The target was the 3-hydroxyacyl-[acyl-carrier-protein] dehydratase FabZ from Planctomycetota: MKSLTQEQIKEQIPHRDPFLWLDEVVEMNETSIHAKKLITDDLDVFRGHYPNFPILPGVLQCEAAFQAGAVLIAQILETGTGEVPVVTRLNNVQFRKMVRPGDTLDIEVELTEQLSNAFFLKGKVSVSGKVTVRLEFACSAANPSA

The starting design was a 77-residue minibinder: GEVKIYLLEEDKKDPEIKEKAKKLVEKAKKEAKIDEDEAYVDVFERDGKRYYAIFFDNDQTFVFDENGKLIMSFPFQ

The predicted pose of the binder on its target:
Amino acid sequence: MKSLTQEQIKEQIPHRDPFLWLDEVVEMNETSIHAKKLITDDLDVFRGHYPNFPILPGVLQCEAAFQAGAVLIAQILETGTGEVPVVTRLNNVQFRKMVRPGDTLDIEVELTEQLSNAFFLKGKVSVSGKVTVRLEFACSAANPSA
Amino acid sequence: GEVKIYLLEEDKKDPEIKEKAKKLVEKAKKEAKIDEDEAYVDVFERDGKRYYAIFFDNDQTFVFDENGKLIMSFPFQ
Repeated sequence: MKSLTQEQIKEQIPHRDPFLWLDEVVEMNETSIHAKKLITDDLDVFRGHYPNFPILPGVLQCEAAFQAGAVLIAQILETGTGEVPVVTRLNNVQFRKMVRPGDTLDIEVELTEQLSNAFFLKGKVSVSGKVTVRLEFACSAANPSA
Repeated sequence: GEVKIYLLEEDKKDPEIKEKAKKLVEKAKKEAKIDEDEAYVDVFERDGKRYYAIFFDNDQTFVFDENGKLIMSFPFQ
């Protein structure tokens, strides 16, 4: 069983505050990851989405899944190459529940297939055991400086 | 035809919530001319008030309060 603190997550992916959507990895193996993010009431996005009715934008739930997928793929990529996973496709997004301040996201991502530098993943975000979104996405390994 | 309404397990057990969810889904479909036959309903509370968020598979979302007043609607959450 492998877990990561937020500092260890930052060693794996380039995302940083205010756009780091993972607090920790609870458990991961070669094909799956379970991460968490506490949605606090002081997030800047709530001032605009929506005034007096704070709801986490659905696209940020997807971003949390993308970042969890990036951590998982980082275990596969060769260290020191500078390659990072870049989302290339997003499919079959199904929102089922609003996410509000005080909710903790449970982000579960599974690698379903790898073809060379292309990775195919399924994601599920939950709050208190209730699914908020399901999605499918694909990533490619890329070197951002090249 | 009939709209298939999906509720969380604890909400299914509450006949008041089931009936309200059904009415609000029908209201949203009629007012916005929605042609979907499935809807997902998330029932939540904020500041002691109950709300019904209705998700259709055409990416339209509607939020009603417990009195049936539309609070917001949008094509994407």

The site consisted mostly of target loops. At its centre, binder F55 lay against target F95, R96, K97 and M98, while binder F44, R46, Y51, V63 and M72 gathered around the ring of target F53. Acidic binder residues met the site's positive charges, with salt bridges from E10, D42 and D57 to target K130, K97 and R96, respectively. All structures and outcomes here were computed predictions, and none was measured experimentally.

The first mutant, V63->Y, made the modelled interaction much weaker than that of the starting design. The valine, on the binder's fourth strand, had rested against target F53. With tyrosine there, the binder could not be placed reliably, so the new contacts were unknown. A large ring with a polar tip may have been too much for the space.

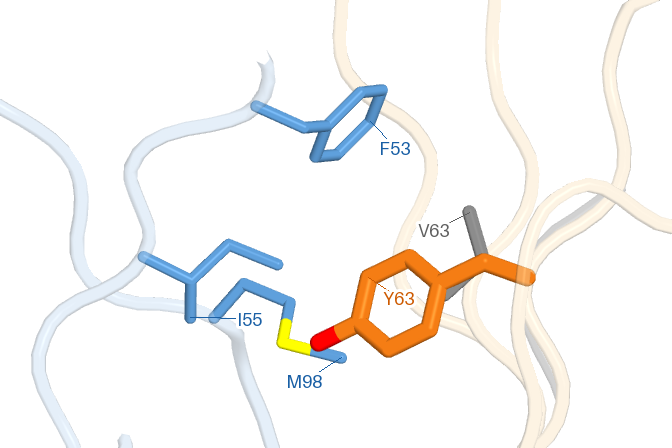
Binder V63->Y is laid onto the earlier design's pose near target F53, I55 and M98, with the old side chain gray, the new one orange and target residues blue. In every panel, a dashed line is a polar contact in that particular model; a bond that most other predictions lack is treated as absent in the text.

F55->D, also made on the starting design, weakened the predicted interaction greatly. This third-strand phenylalanine had covered the target stretch from F95 to M98, and the mutant had no dependable binding position. An acid might seem suited to the neighbouring target R96 and K97, but aspartate probably could not replace the ring's broad nonpolar surface.

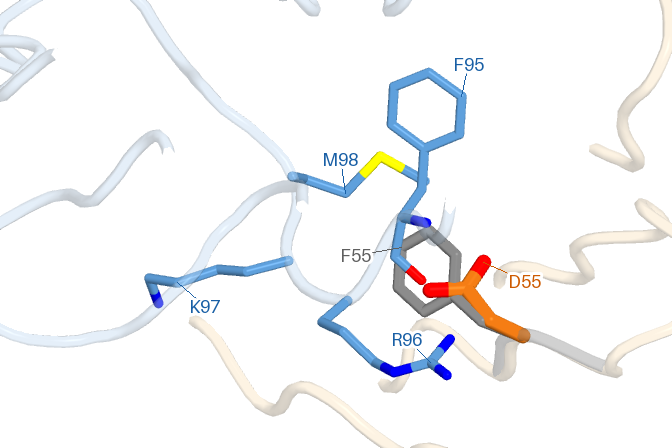
Binder F55->D is overlaid on the earlier pose beside target F95, R96, K97 and M98.

With D42->Y, the modelled interaction became far weaker. From the second strand, the aspartate had formed a salt bridge with target K97 and a hydrogen bond to the backbone of target M98. A short carboxylate can do both jobs at once. Tyrosine is neutral and much larger, which may explain why the mutant's placement was uncertain.

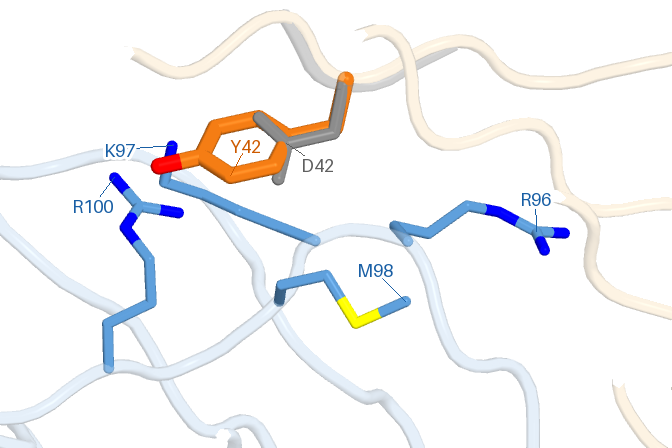
Binder D42->Y is superimposed on the earlier pose with target R96, K97, M98 and R100.

Further along that strand, E45->W gave a weaker predicted interaction, leaving the starting design in the lead. The glutamate had only grazed target R100, yet the tryptophan mutant yielded no trustworthy complex. So marginal a contact did not explain the loss.

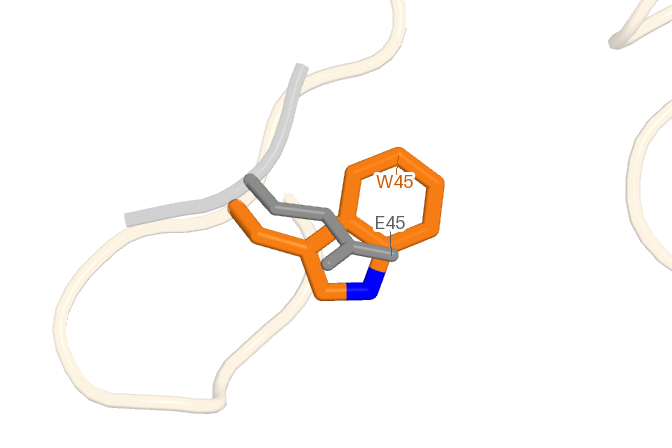
Binder E45->W is shown with no target residue close enough to draw.

D59->N strengthened the modelled interaction, and this mutant became the best design so far. The aspartate, on the fourth strand, had made no lasting contact with the target, whereas asparagine hydrogen-bonded to the backbone of target V93 and F95. The two side chains are nearly the same size, but an amide can donate hydrogen bonds as well as accept them. That likely suited exposed backbone, whose carbonyl oxygens a carboxylate cannot satisfy.

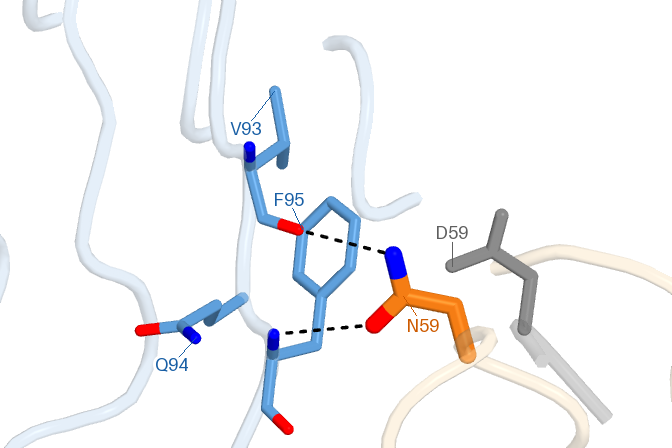
Binder D59->N appears beside target V93, Q94 and F95.

On this new background, N59->S made the predicted interaction weaker. The hydrogen bonds to target V93 and F95 disappeared, and serine found no consistent partner. Its hydroxyl can also donate and accept, so the problem was probably reach and geometry.

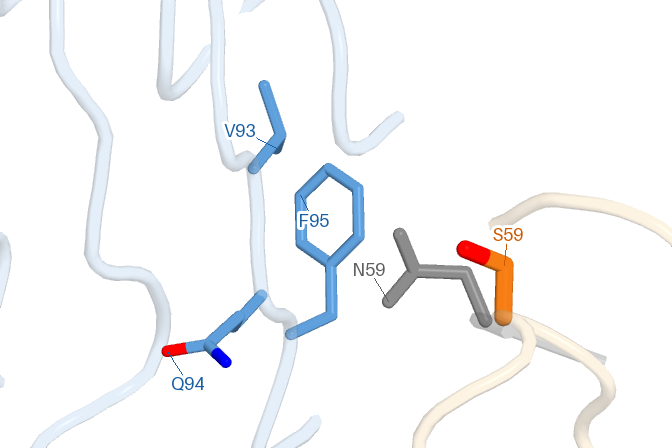
Binder N59->S is shown with target V93, Q94 and F95.

The next mutant, F55->K, was far weaker in the model than the best design so far. The ring's packing against target F95 through M98 gave way to a complex with no well-defined arrangement. Lysine lacks a flat aromatic face and may also have been repelled by target R96 and K97. Since both charges had now fared badly here, lost nonpolar packing was a plausible common cause.

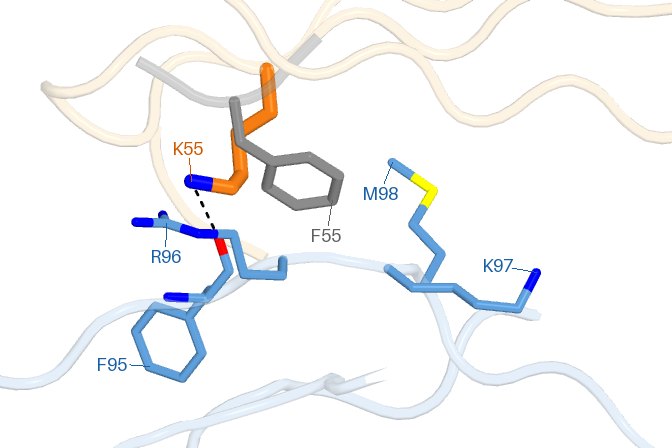
Binder F55->K is drawn with target F95, R96, K97 and M98.

N59->Y sharply weakened the modelled interaction. Asparagine had bonded to the backbone of target V93 and F95, while the tyrosine mutant could not be positioned with confidence. A residue so close to the target's main chain probably had little room for a ring.

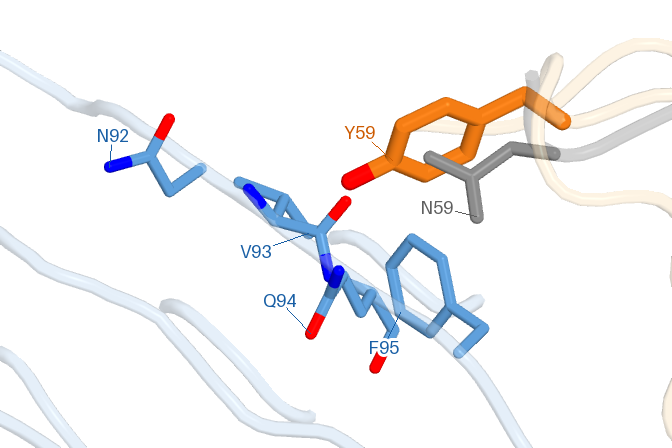
Binder N59->Y is laid onto the earlier pose near target N92, V93, Q94 and F95.

The double mutant N59->F/V63->W also had a much weaker predicted interaction. It removed the amide that bonded to target V93 and F95, along with a valine that in this background only brushed target F53 and M98. No reliable complex emerged. Crowding was plausible at either position, but the two effects could not be separated.

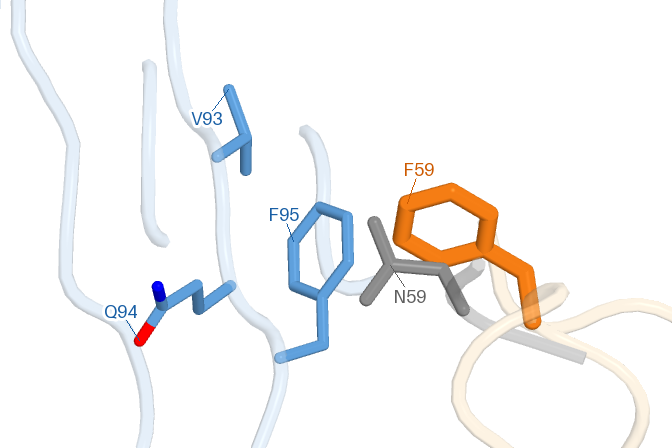
Binder N59->F, one mutation of the pair, appears with target V93, Q94 and F95.

With L8->D, the modelled interaction got stronger, and the mutation joined N59 in the best design so far. Leucine, in a binder loop, had simply leaned on target K130. Aspartate kept that packing and added salt bridges to target K97 and K130. A negative charge apparently made better use of a position beside these lysines than a hydrocarbon did.

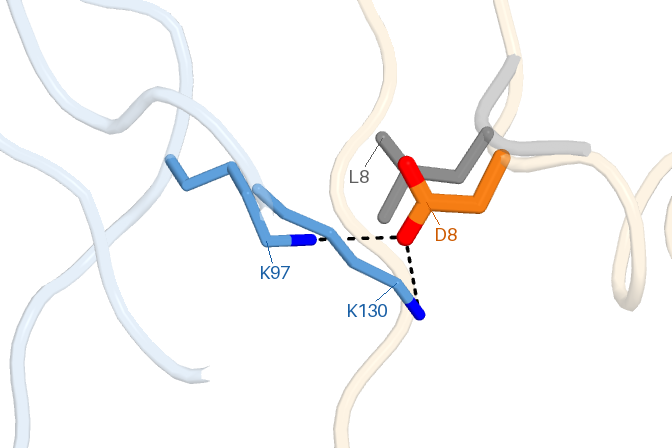
Binder L8->D is shown near target K97 and K130.

F44->V weakened the predicted interaction relative to that design. The second-strand phenylalanine had touched target F53 and R100. Valine reached target M98 and R100 but not F53, and binder V63 lost its contact with F53 as well. The larger side chain seemed to help hold the cluster around that target ring together.

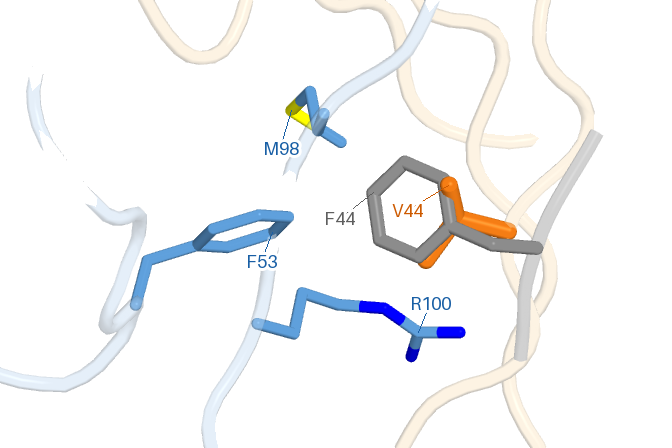
Binder F44->V is drawn with target F53, M98 and R100.

A53->I, on the third strand, left the modelled interaction far weaker. Both alanine and isoleucine packed against target M98, and binder Q77 even gained a contact with target G58, so the contacts alone did not account for the result. One possibility was that a branched side chain strained a space sized for a methyl group.

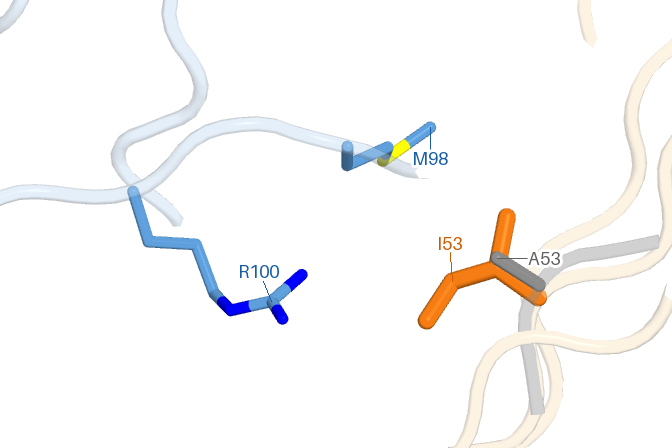
Binder A53->I appears beside target M98 and R100.

F55->Y produced a large drop in predicted interaction strength. Tyrosine still lay against target F95, R96 and K97, but it traded packing against target M98 for a hydrogen bond to that residue's backbone. Binder D8 also lost its salt bridge to target K97. Accommodating the hydroxyl may have cost more than the new bond returned, a reminder to check the neighbours of even a conservative mutation.

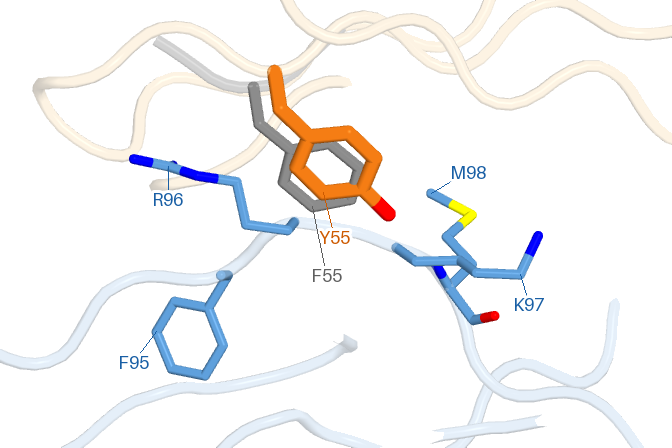
Binder F55->Y is shown against target F95, R96, K97 and M98.

The modelled interaction grew stronger with V63->L, which was carried forward alongside D8 and N59. Valine had packed against target F53, and leucine reached both F53 and M98. Set beside the earlier tyrosine mutant, this suggested a nonpolar gap with room for a slightly longer aliphatic side chain but not for a bulky ring.

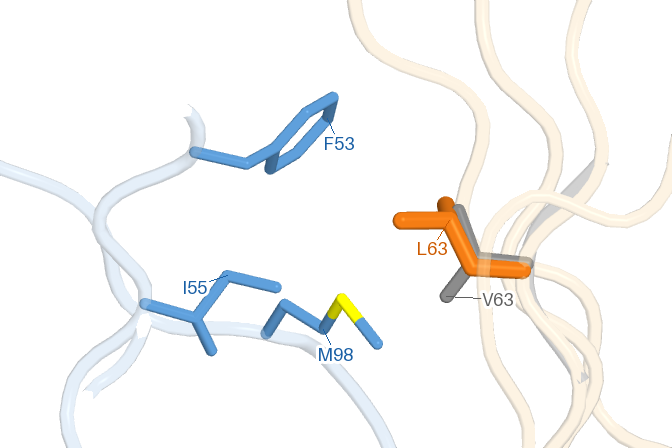
Binder V63->L is drawn with target F53, I55 and M98.

E45->K left the predicted interaction essentially unchanged and was not kept. Lysine, like glutamate, only skimmed target R100, although a backbone hydrogen bond between binder D57 and target Q94 was lost. Charge at binder position 45 appeared to matter little, even though tryptophan had been unfavorable there.

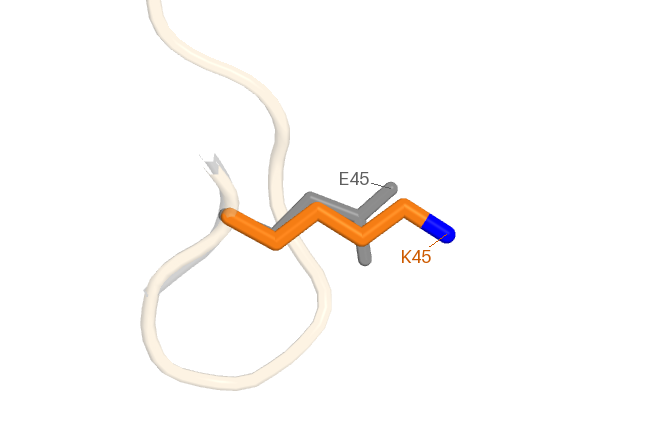
Binder E45->K is shown without target residues, none being near enough to draw.

D57->Q/Q77->G, a pair of binder loop mutations, made the modelled interaction stronger and was kept. Position 57 gave up its salt bridge to target R96 and its backbone hydrogen bond to target Q94, which the glutamine only grazed. At the binder's C terminus, Q77 had packed against target F95, whereas G77 formed a backbone-to-backbone hydrogen bond with target G58, as Q77 had in the starting design. Elsewhere, binder Y40 gained packing and binder F56 a backbone hydrogen bond with target Q94, and binder F74 met target H49. The interface may have settled into a better overall fit, but neither mutation was tried alone, so neither could take the credit.

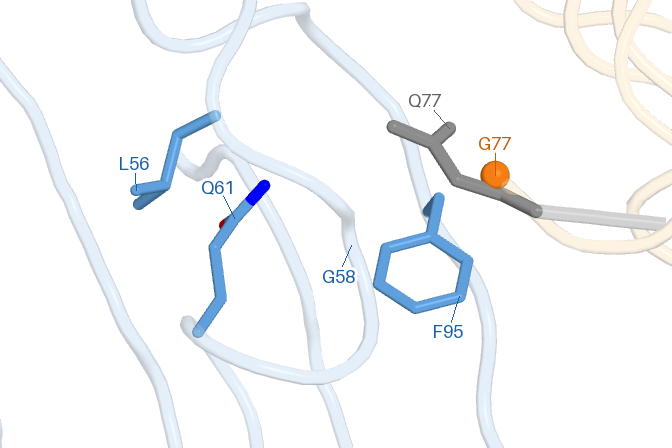
Binder Q77->G, one mutation of the pair, appears with target L56, G58, Q61 and F95.

That mutant was the best design overall. It carried L8->D/D57->Q/D59->N/V63->L/Q77->G, with a confidently predicted interface and a modelled interaction far stronger than that of the start. Its sequence was: GEVKIYLDEEDKKDPEIKEKAKKLVEKAKKEAKIDEDEAYVDVFERDGKRYYAIFFQNNQTFLFDENGKLIMSFPFG

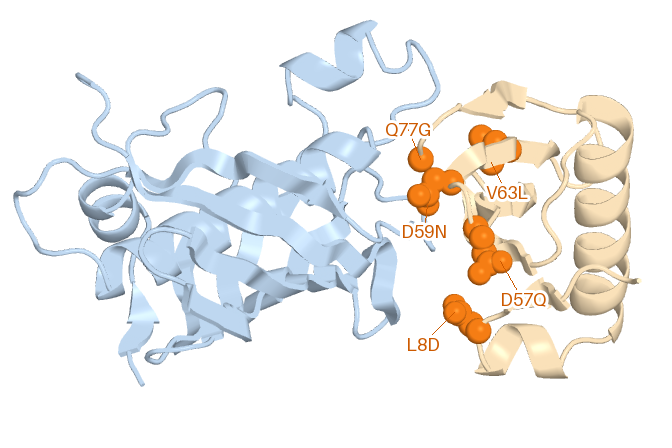
The whole final complex shows the target in pale blue and the binder in pale orange, with side chains that differ from the start as orange spheres.

Taken together, the predictions favored a closely fitted nonpolar core against target F53, F95 and M98. On the binder, that meant phenylalanine at 55 and 44, a small alanine at 53 and leucine at 63. They favored an asparagine at binder position 59 to hydrogen-bond with the backbone of target V93 and F95, and aspartates at binder positions 8 and 42 to meet target K97, with D8 also reaching target K130. Binder Q57 and G77 were supported only as a pair. The changes to avoid, according to the predictions, were a charge or hydroxyl at binder position 55, a shorter side chain such as valine at 44, extra bulk at 53, serine or aspartate at 59, and large aromatic rings at 42, 45, 59 or 63.